# Redesigning a minibinder for a putative pre-16S rRNA nuclease

The target is a bacterial putative pre-16S rRNA nuclease.

Target sequence: MGILAIDFGLKRIGIAGSDDLGIASHPVKLLFNDSKEEYFDDILSIIGEREPDLILVGLPIKDDGRLKIQTDIENFAKKLMKLTSIKVTYWNENFTSKEADEILIKMNVSRKKRKSFQDMLAACLIIDSYLRSQK

Starting minibinder: EELSEEEKEKLYEEFEKLFKFFKTIFYVYEFIQQSKDEDEEFKKNFEKQFFEAFKELIELNKKLNSPKDFEVDYYYDRFLEKLKQ

Every structure and outcome described here comes from computational prediction, not from measurement.

## Leucine in place of Glu71

Putting leucine in place of Glu71, in the binder's third helix, is predicted to be advantageous. The glutamate forms a salt bridge with the target's Lys135, which leucine gives up for a light touch on the target's Ile23. Elsewhere, the binder's Tyr27 gains a hydrogen bond to the backbone of target Ser25 and its Phe31 reaches target Leu30, while a few other contacts fade.

Exposed salt bridges often contribute little because water competes for both charges, so this one may be cheap to lose. The benefit could come from a small shift in how the whole binder sits. This mutant becomes the working design.

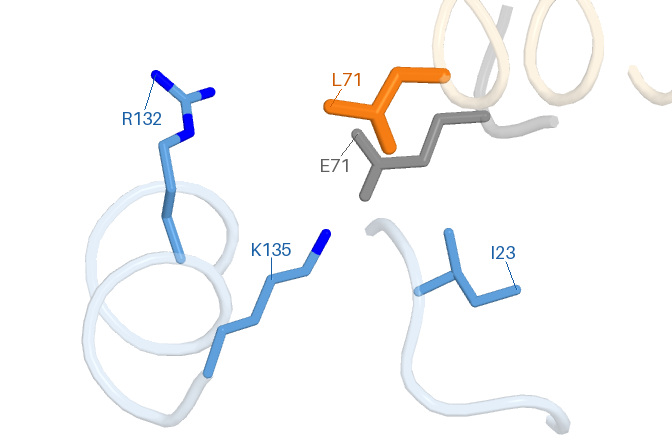
Leucine (orange) in place of the binder's Glu71 (gray), with the target's Ile23, Arg132 and Lys135 in blue. Here and below, any dashes link polar atoms that lie close in one sampled model; the discussion ignores those that don't recur across predictions.

## Threonine in place of Ile32

Threonine in place of Ile32, in the first helix, is predicted to be severely damaging. Both side chains rest against the target's Phe117, but threonine is smaller and brings a hydroxyl to a hydrophobic contact. It is also less comfortable in a helix, and either feature could explain the result.

Farther away, the binder's Tyr27 loses its hold on target Leu125 and the backbone of Ser25. New polar contacts elsewhere do not compensate, and the working design keeps Ile32.

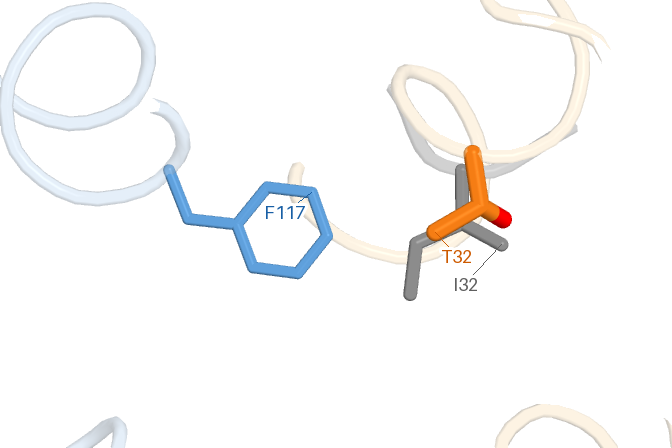
Threonine in place of the binder's Ile32, beside the target's Phe117.

## Phenylalanine in place of Gln34

The mutant with phenylalanine in place of Gln34, also in the first helix, is predicted to suffer a damaging change. Glutamine lies against the target's Pro27 and hydrogen-bonds to its backbone. The ring cannot make that bond, though it spreads across the target's Pro27, Val28, Lys29 and Met120.

Meanwhile the binder's Phe31 loses contact with target Pro27, and its Tyr27 loses a hydrogen bond to target Ser25. A bulky ring here may nudge its neighbors out of position, so touching more of the target need not help. Gln34 stays.

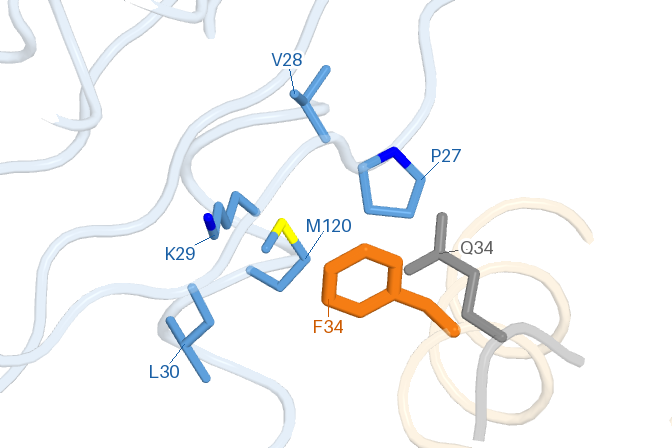
Phenylalanine in place of the binder's Gln34, with the target's Pro27, Val28, Lys29 and Met120.

## Aspartate in place of Glu38

In the loop after the binder's first helix, aspartate in place of Glu38 is predicted to be damaging. Glutamate lies along the target's Lys113 and forms a salt bridge with it, whereas aspartate makes no lasting contact with the target. The charge is the same but the side chain is one carbon shorter, which suggests that reach matters here. The binder's Tyr27 also loses its bond to the backbone of target Ser25. The replacement is dropped.

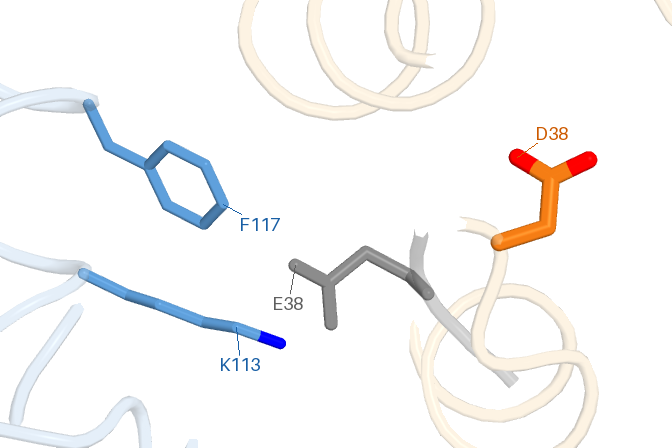
Aspartate in place of the binder's Glu38, near the target's Lys113 and Phe117.

## Asparagine in place of Tyr74

Asparagine in place of Tyr74, in the third helix, is predicted to be highly damaging. Tyrosine does two jobs on a target loop: it hydrogen-bonds to Asp19, and it covers Asp19, Ile23 and Ala24. Asparagine is polar too, but it only grazes Asp19 and Ile23.

The binder's Tyr27 also loses contacts with target Ser25 and Leu125. The large ring at position 74 probably anchors this side of the interface, and it remains in the working design.

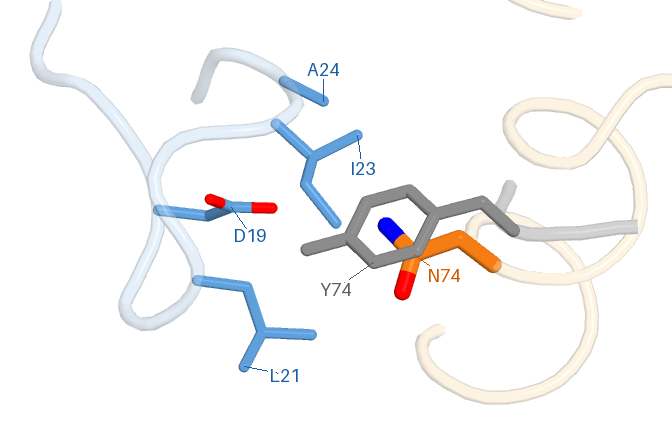
Asparagine in place of the binder's Tyr74, with the target's Asp19, Leu21, Ile23 and Ala24.

## Leucine in place of Phe42

With leucine in place of Phe42, in the second helix, the predicted effect is advantageous. Phenylalanine touches the target's Val109 and Phe117, and leucine keeps only Val109. Other contacts appear, however: the binder's Val28 meets target Leu121, its Glu30 meets target His26, and its Asp37 forms a salt bridge with target Lys113.

A plausible reading is that the smaller side chain, still hydrophobic, lets the first helix settle more closely against the target. This mutant, carrying Leu42 and Leu71, is now the working design.

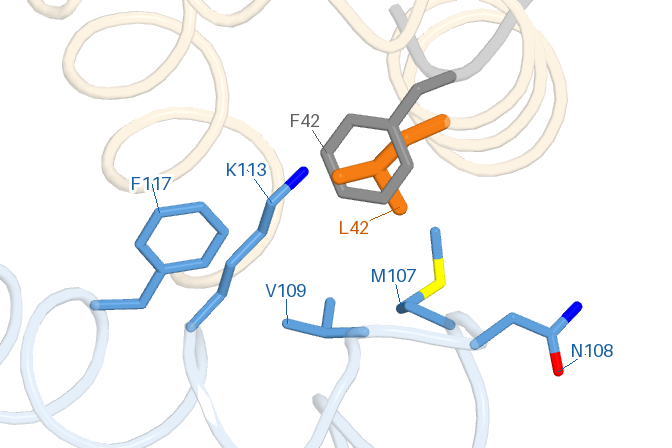
Leucine in place of the binder's Phe42, near the target's Val109, Lys113 and Phe117.

## Tyrosine in place of Phe31

Tyrosine in place of Phe31, in the first helix, is predicted to be tolerated, with no real change. Either ring sits among the target's Pro27, Leu30, Phe117 and Met120. The added hydroxyl seems to have room but finds no hydrogen-bond partner on the target. A new bond from the binder's Arg78 to the backbone of target Ser25 brings no clear benefit, so Phe31 stays.

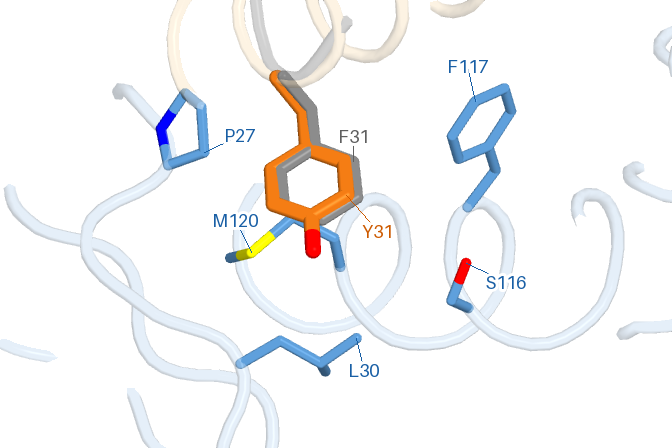
Tyrosine in place of the binder's Phe31, among the target's Pro27, Leu30, Phe117 and Met120.

## Phenylalanine in place of Asn45

The prediction for phenylalanine in place of Asn45, in the second helix, is that it is damaging. Asparagine hydrogen-bonds to the backbone of the target's Met107, while phenylalanine simply leans on that residue. The binder's Leu42 also loses target Val109, and its Tyr75 loses a hydrogen bond to target Asp128.

An exposed backbone group is probably better served by a small polar partner than by a ring that may crowd the area. The working design retains Asn45.

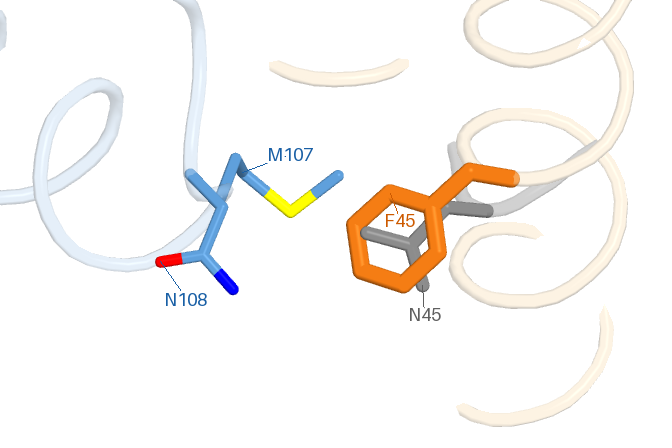
Phenylalanine in place of the binder's Asn45, beside the target's Met107 and Asn108.

## Arginine in place of Lys8

Arginine in place of Lys8 is predicted to be a neutral replacement. Neither side chain makes a steady contact with the target from this early part of the first helix, and both are positively charged. With little to distinguish them, Lys8 is kept.

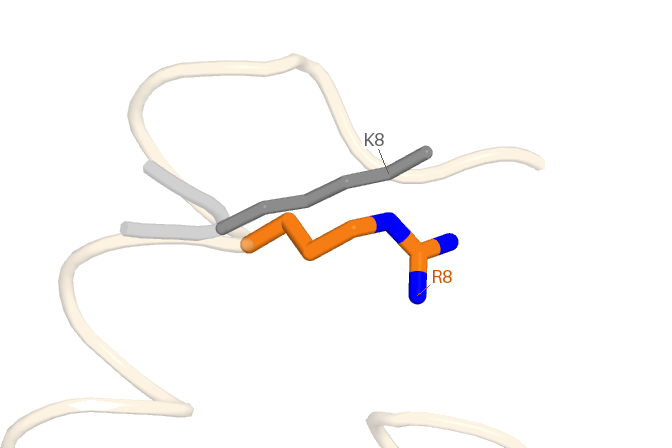
Arginine in place of the binder's Lys8, with no target residue close enough to show.

## Alanine in place of Ile25

Putting alanine in place of Ile25, in the first helix, is predicted to be very damaging. Alanine still touches the target's Met107, as isoleucine does, but with only a methyl group. The binder's Val28 loses target Leu121, and new contacts with target Lys106 and Phe117 do not make up the difference.

Isoleucine's bulk likely fills space beside the methionine and may support the binder's own core. A contact can survive while much of its substance is lost. Ile25 stays.

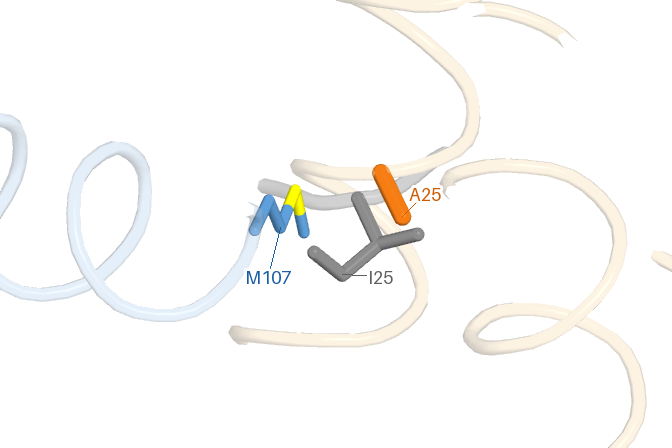
Alanine in place of the binder's Ile25, next to the target's Met107.

## Leucine in place of Lys20

Leucine in place of Lys20, in the first helix, is predicted to be tolerated, leaving the design about level. Lysine rests against the target's Phe95 and forms a salt bridge with Glu99. Leucine gives up both and only brushes target Ile103. Those lysine contacts apparently contribute little on balance, but the replacement offers no gain and is not carried forward.

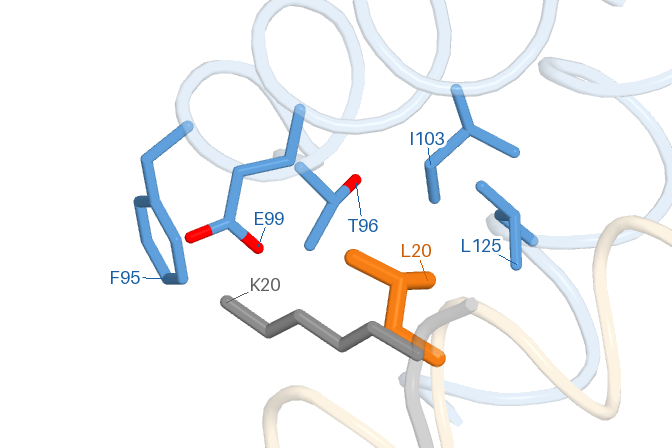
Leucine in place of the binder's Lys20, near the target's Phe95, Glu99 and Ile103.

## Asparagine in place of Gln49

In the second helix, asparagine in place of Gln49 is predicted to make little difference. Both amides lie against the target's Met107, so the shorter side chain seems to reach far enough. The working design continues with Gln49.

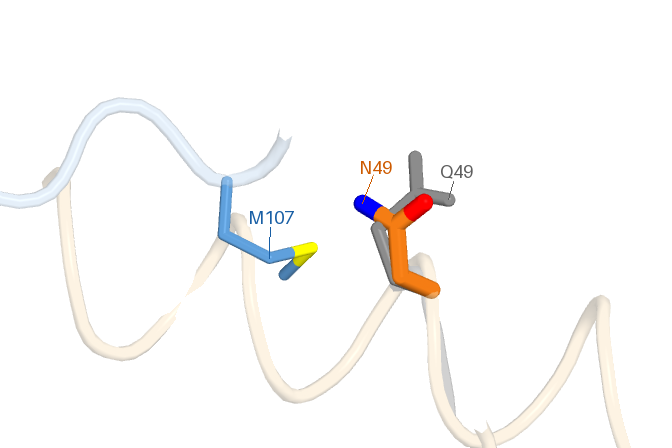
Asparagine in place of the binder's Gln49, beside the target's Met107.

## Lysine in place of Glu56

The mutant with lysine in place of Glu56 reverses a charge in the second helix, and this is predicted to be tolerated without benefit. Neither residue keeps up any contact with the target, which probably explains the indifference. Glu56 remains.

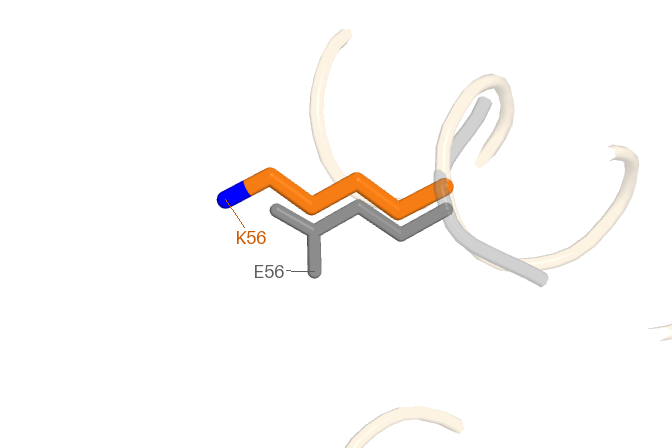
Lysine in place of the binder's Glu56, with no target residue near enough to draw.

## Glutamine in place of Phe46

Glutamine in place of Phe46, in the second helix, is predicted to be damaging. The ring spans the target's Met107 and Val109, while glutamine reaches only Met107. The binder's Val28 also trades target Leu104 and Leu121 for Met107, and its Tyr27 loses target Leu125.

A polar amide seems a poor match for this greasy patch, and removing the ring may let the first helix slip. Phe46 is retained.

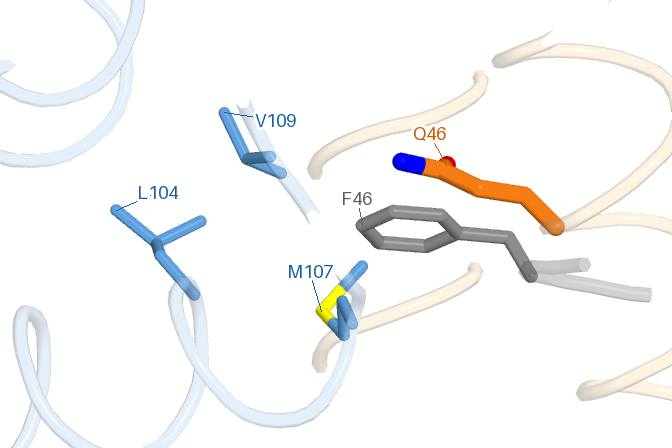
Glutamine in place of the binder's Phe46, with the target's Leu104, Met107 and Val109.

## Leucine in place of Gln34

Leucine in place of Gln34 is predicted to be tolerated, with about the same result as the working design. It gives up the hydrogen bond to the backbone of target Pro27 and rests against the target's Pro27 and Val28. The binder's Leu42 also picks up target Phe117.

Since leucine and phenylalanine both lack that bond, the earlier setback more likely reflects the ring's size or shape, although that mutant still carried Phe42. Gln34 stays.

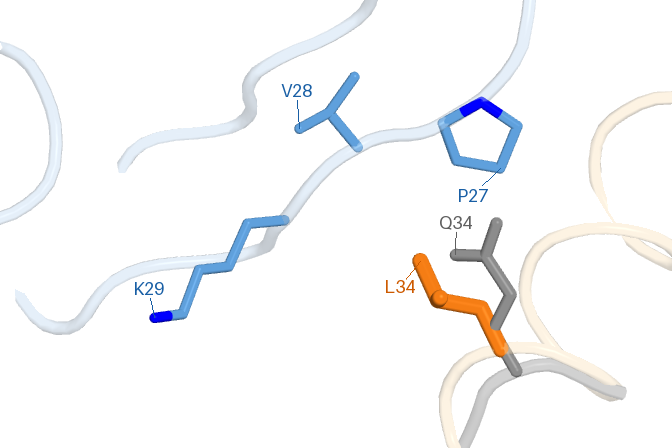
Leucine in place of the binder's Gln34, beside the target's Pro27, Val28 and Lys29.

## Phenylalanine in place of Tyr27

For phenylalanine in place of Tyr27, in the first helix, the predicted effect is neutral. Removing the hydroxyl eliminates hydrogen bonds to the target's Ser25 and Asp128. The ring still sits against the target's Ser25, Leu121, Cys124 and Leu125, and now touches Asp128 too.

This suggests that the ring matters more than its hydrogen bonds, and that their loss in earlier mutants may be a symptom of a shifted binder. The working design keeps Tyr27.

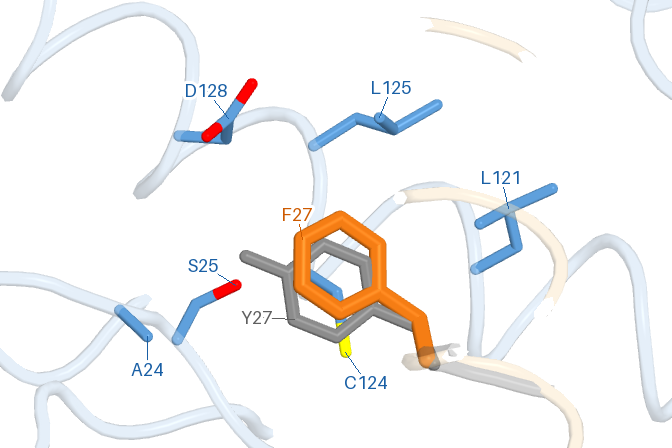
Phenylalanine in place of the binder's Tyr27, among the target's Ser25, Leu121, Cys124, Leu125 and Asp128.

## Alanine in place of Phe70

Alanine in place of Phe70, in the third helix, is predicted to be tolerated, with no clear gain or loss. Phenylalanine only skims the target's Ile23, and alanine has no steady target contact. Such a marginal touch seems dispensable, even for a large side chain. The replacement is not adopted.

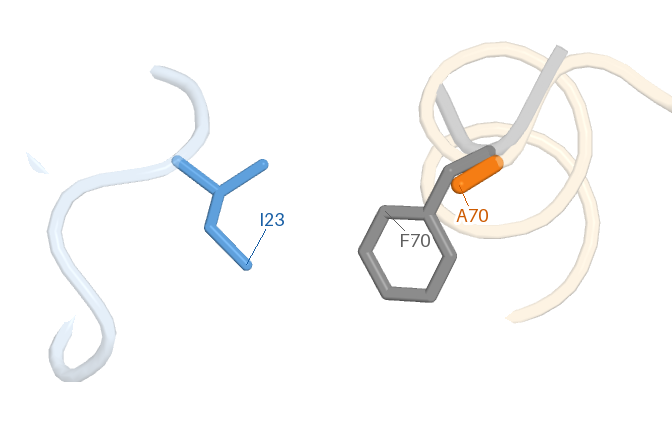
Alanine in place of the binder's Phe70, near the target's Ile23.

## The final design

The best design carries leucine in place of both Glu71 and Phe42. It is predicted to be far better than the starting binder, and its interface is modelled with confidence. In this complex, the binder's Leu71 lies against target Arg132, and its Asp37 and Asp39 form the salt bridges to target Lys113.

Final sequence: EELSEEEKEKLYEEFEKLFKFFKTIFYVYEFIQQSKDEDEELKKNFEKQFFEAFKELIELNKKLNSPKDFLVDYYYDRFLEKLKQ

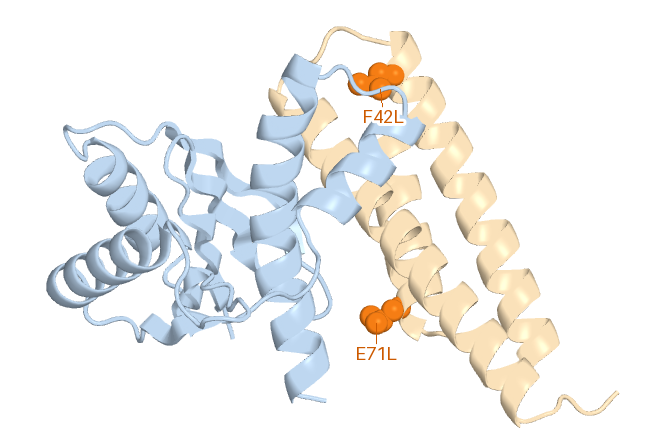
The whole final complex, with the target in pale blue, the binder in pale orange and the changed side chains, Leu42 and Leu71, as orange spheres.

## What this target wants from a binder

The predictions favor well-fitted hydrophobic side chains across the target's helices. On the binder, that means Ile25 against target Met107, Ile32 against Phe117, and Phe46 across Met107 and Val109. Smaller or polar replacements at these positions fare worse. Binder positions 27 and 31 accept either phenylalanine or tyrosine, while leucine is preferred to phenylalanine at 42 and to glutamate at 71.

Among polar contacts, the predictions favor the binder's Tyr74 on the target's Asp19 loop, Asn45 at the backbone of target Met107, and glutamate over aspartate at position 38, near target Lys113. Binder positions 8, 20, 49, 56 and 70 accept the replacements tried, and position 34 takes glutamine or leucine. They argue against bulky rings at 34 and 45, and against trimming Ile25, Ile32 or Tyr74, where the predicted losses are greatest.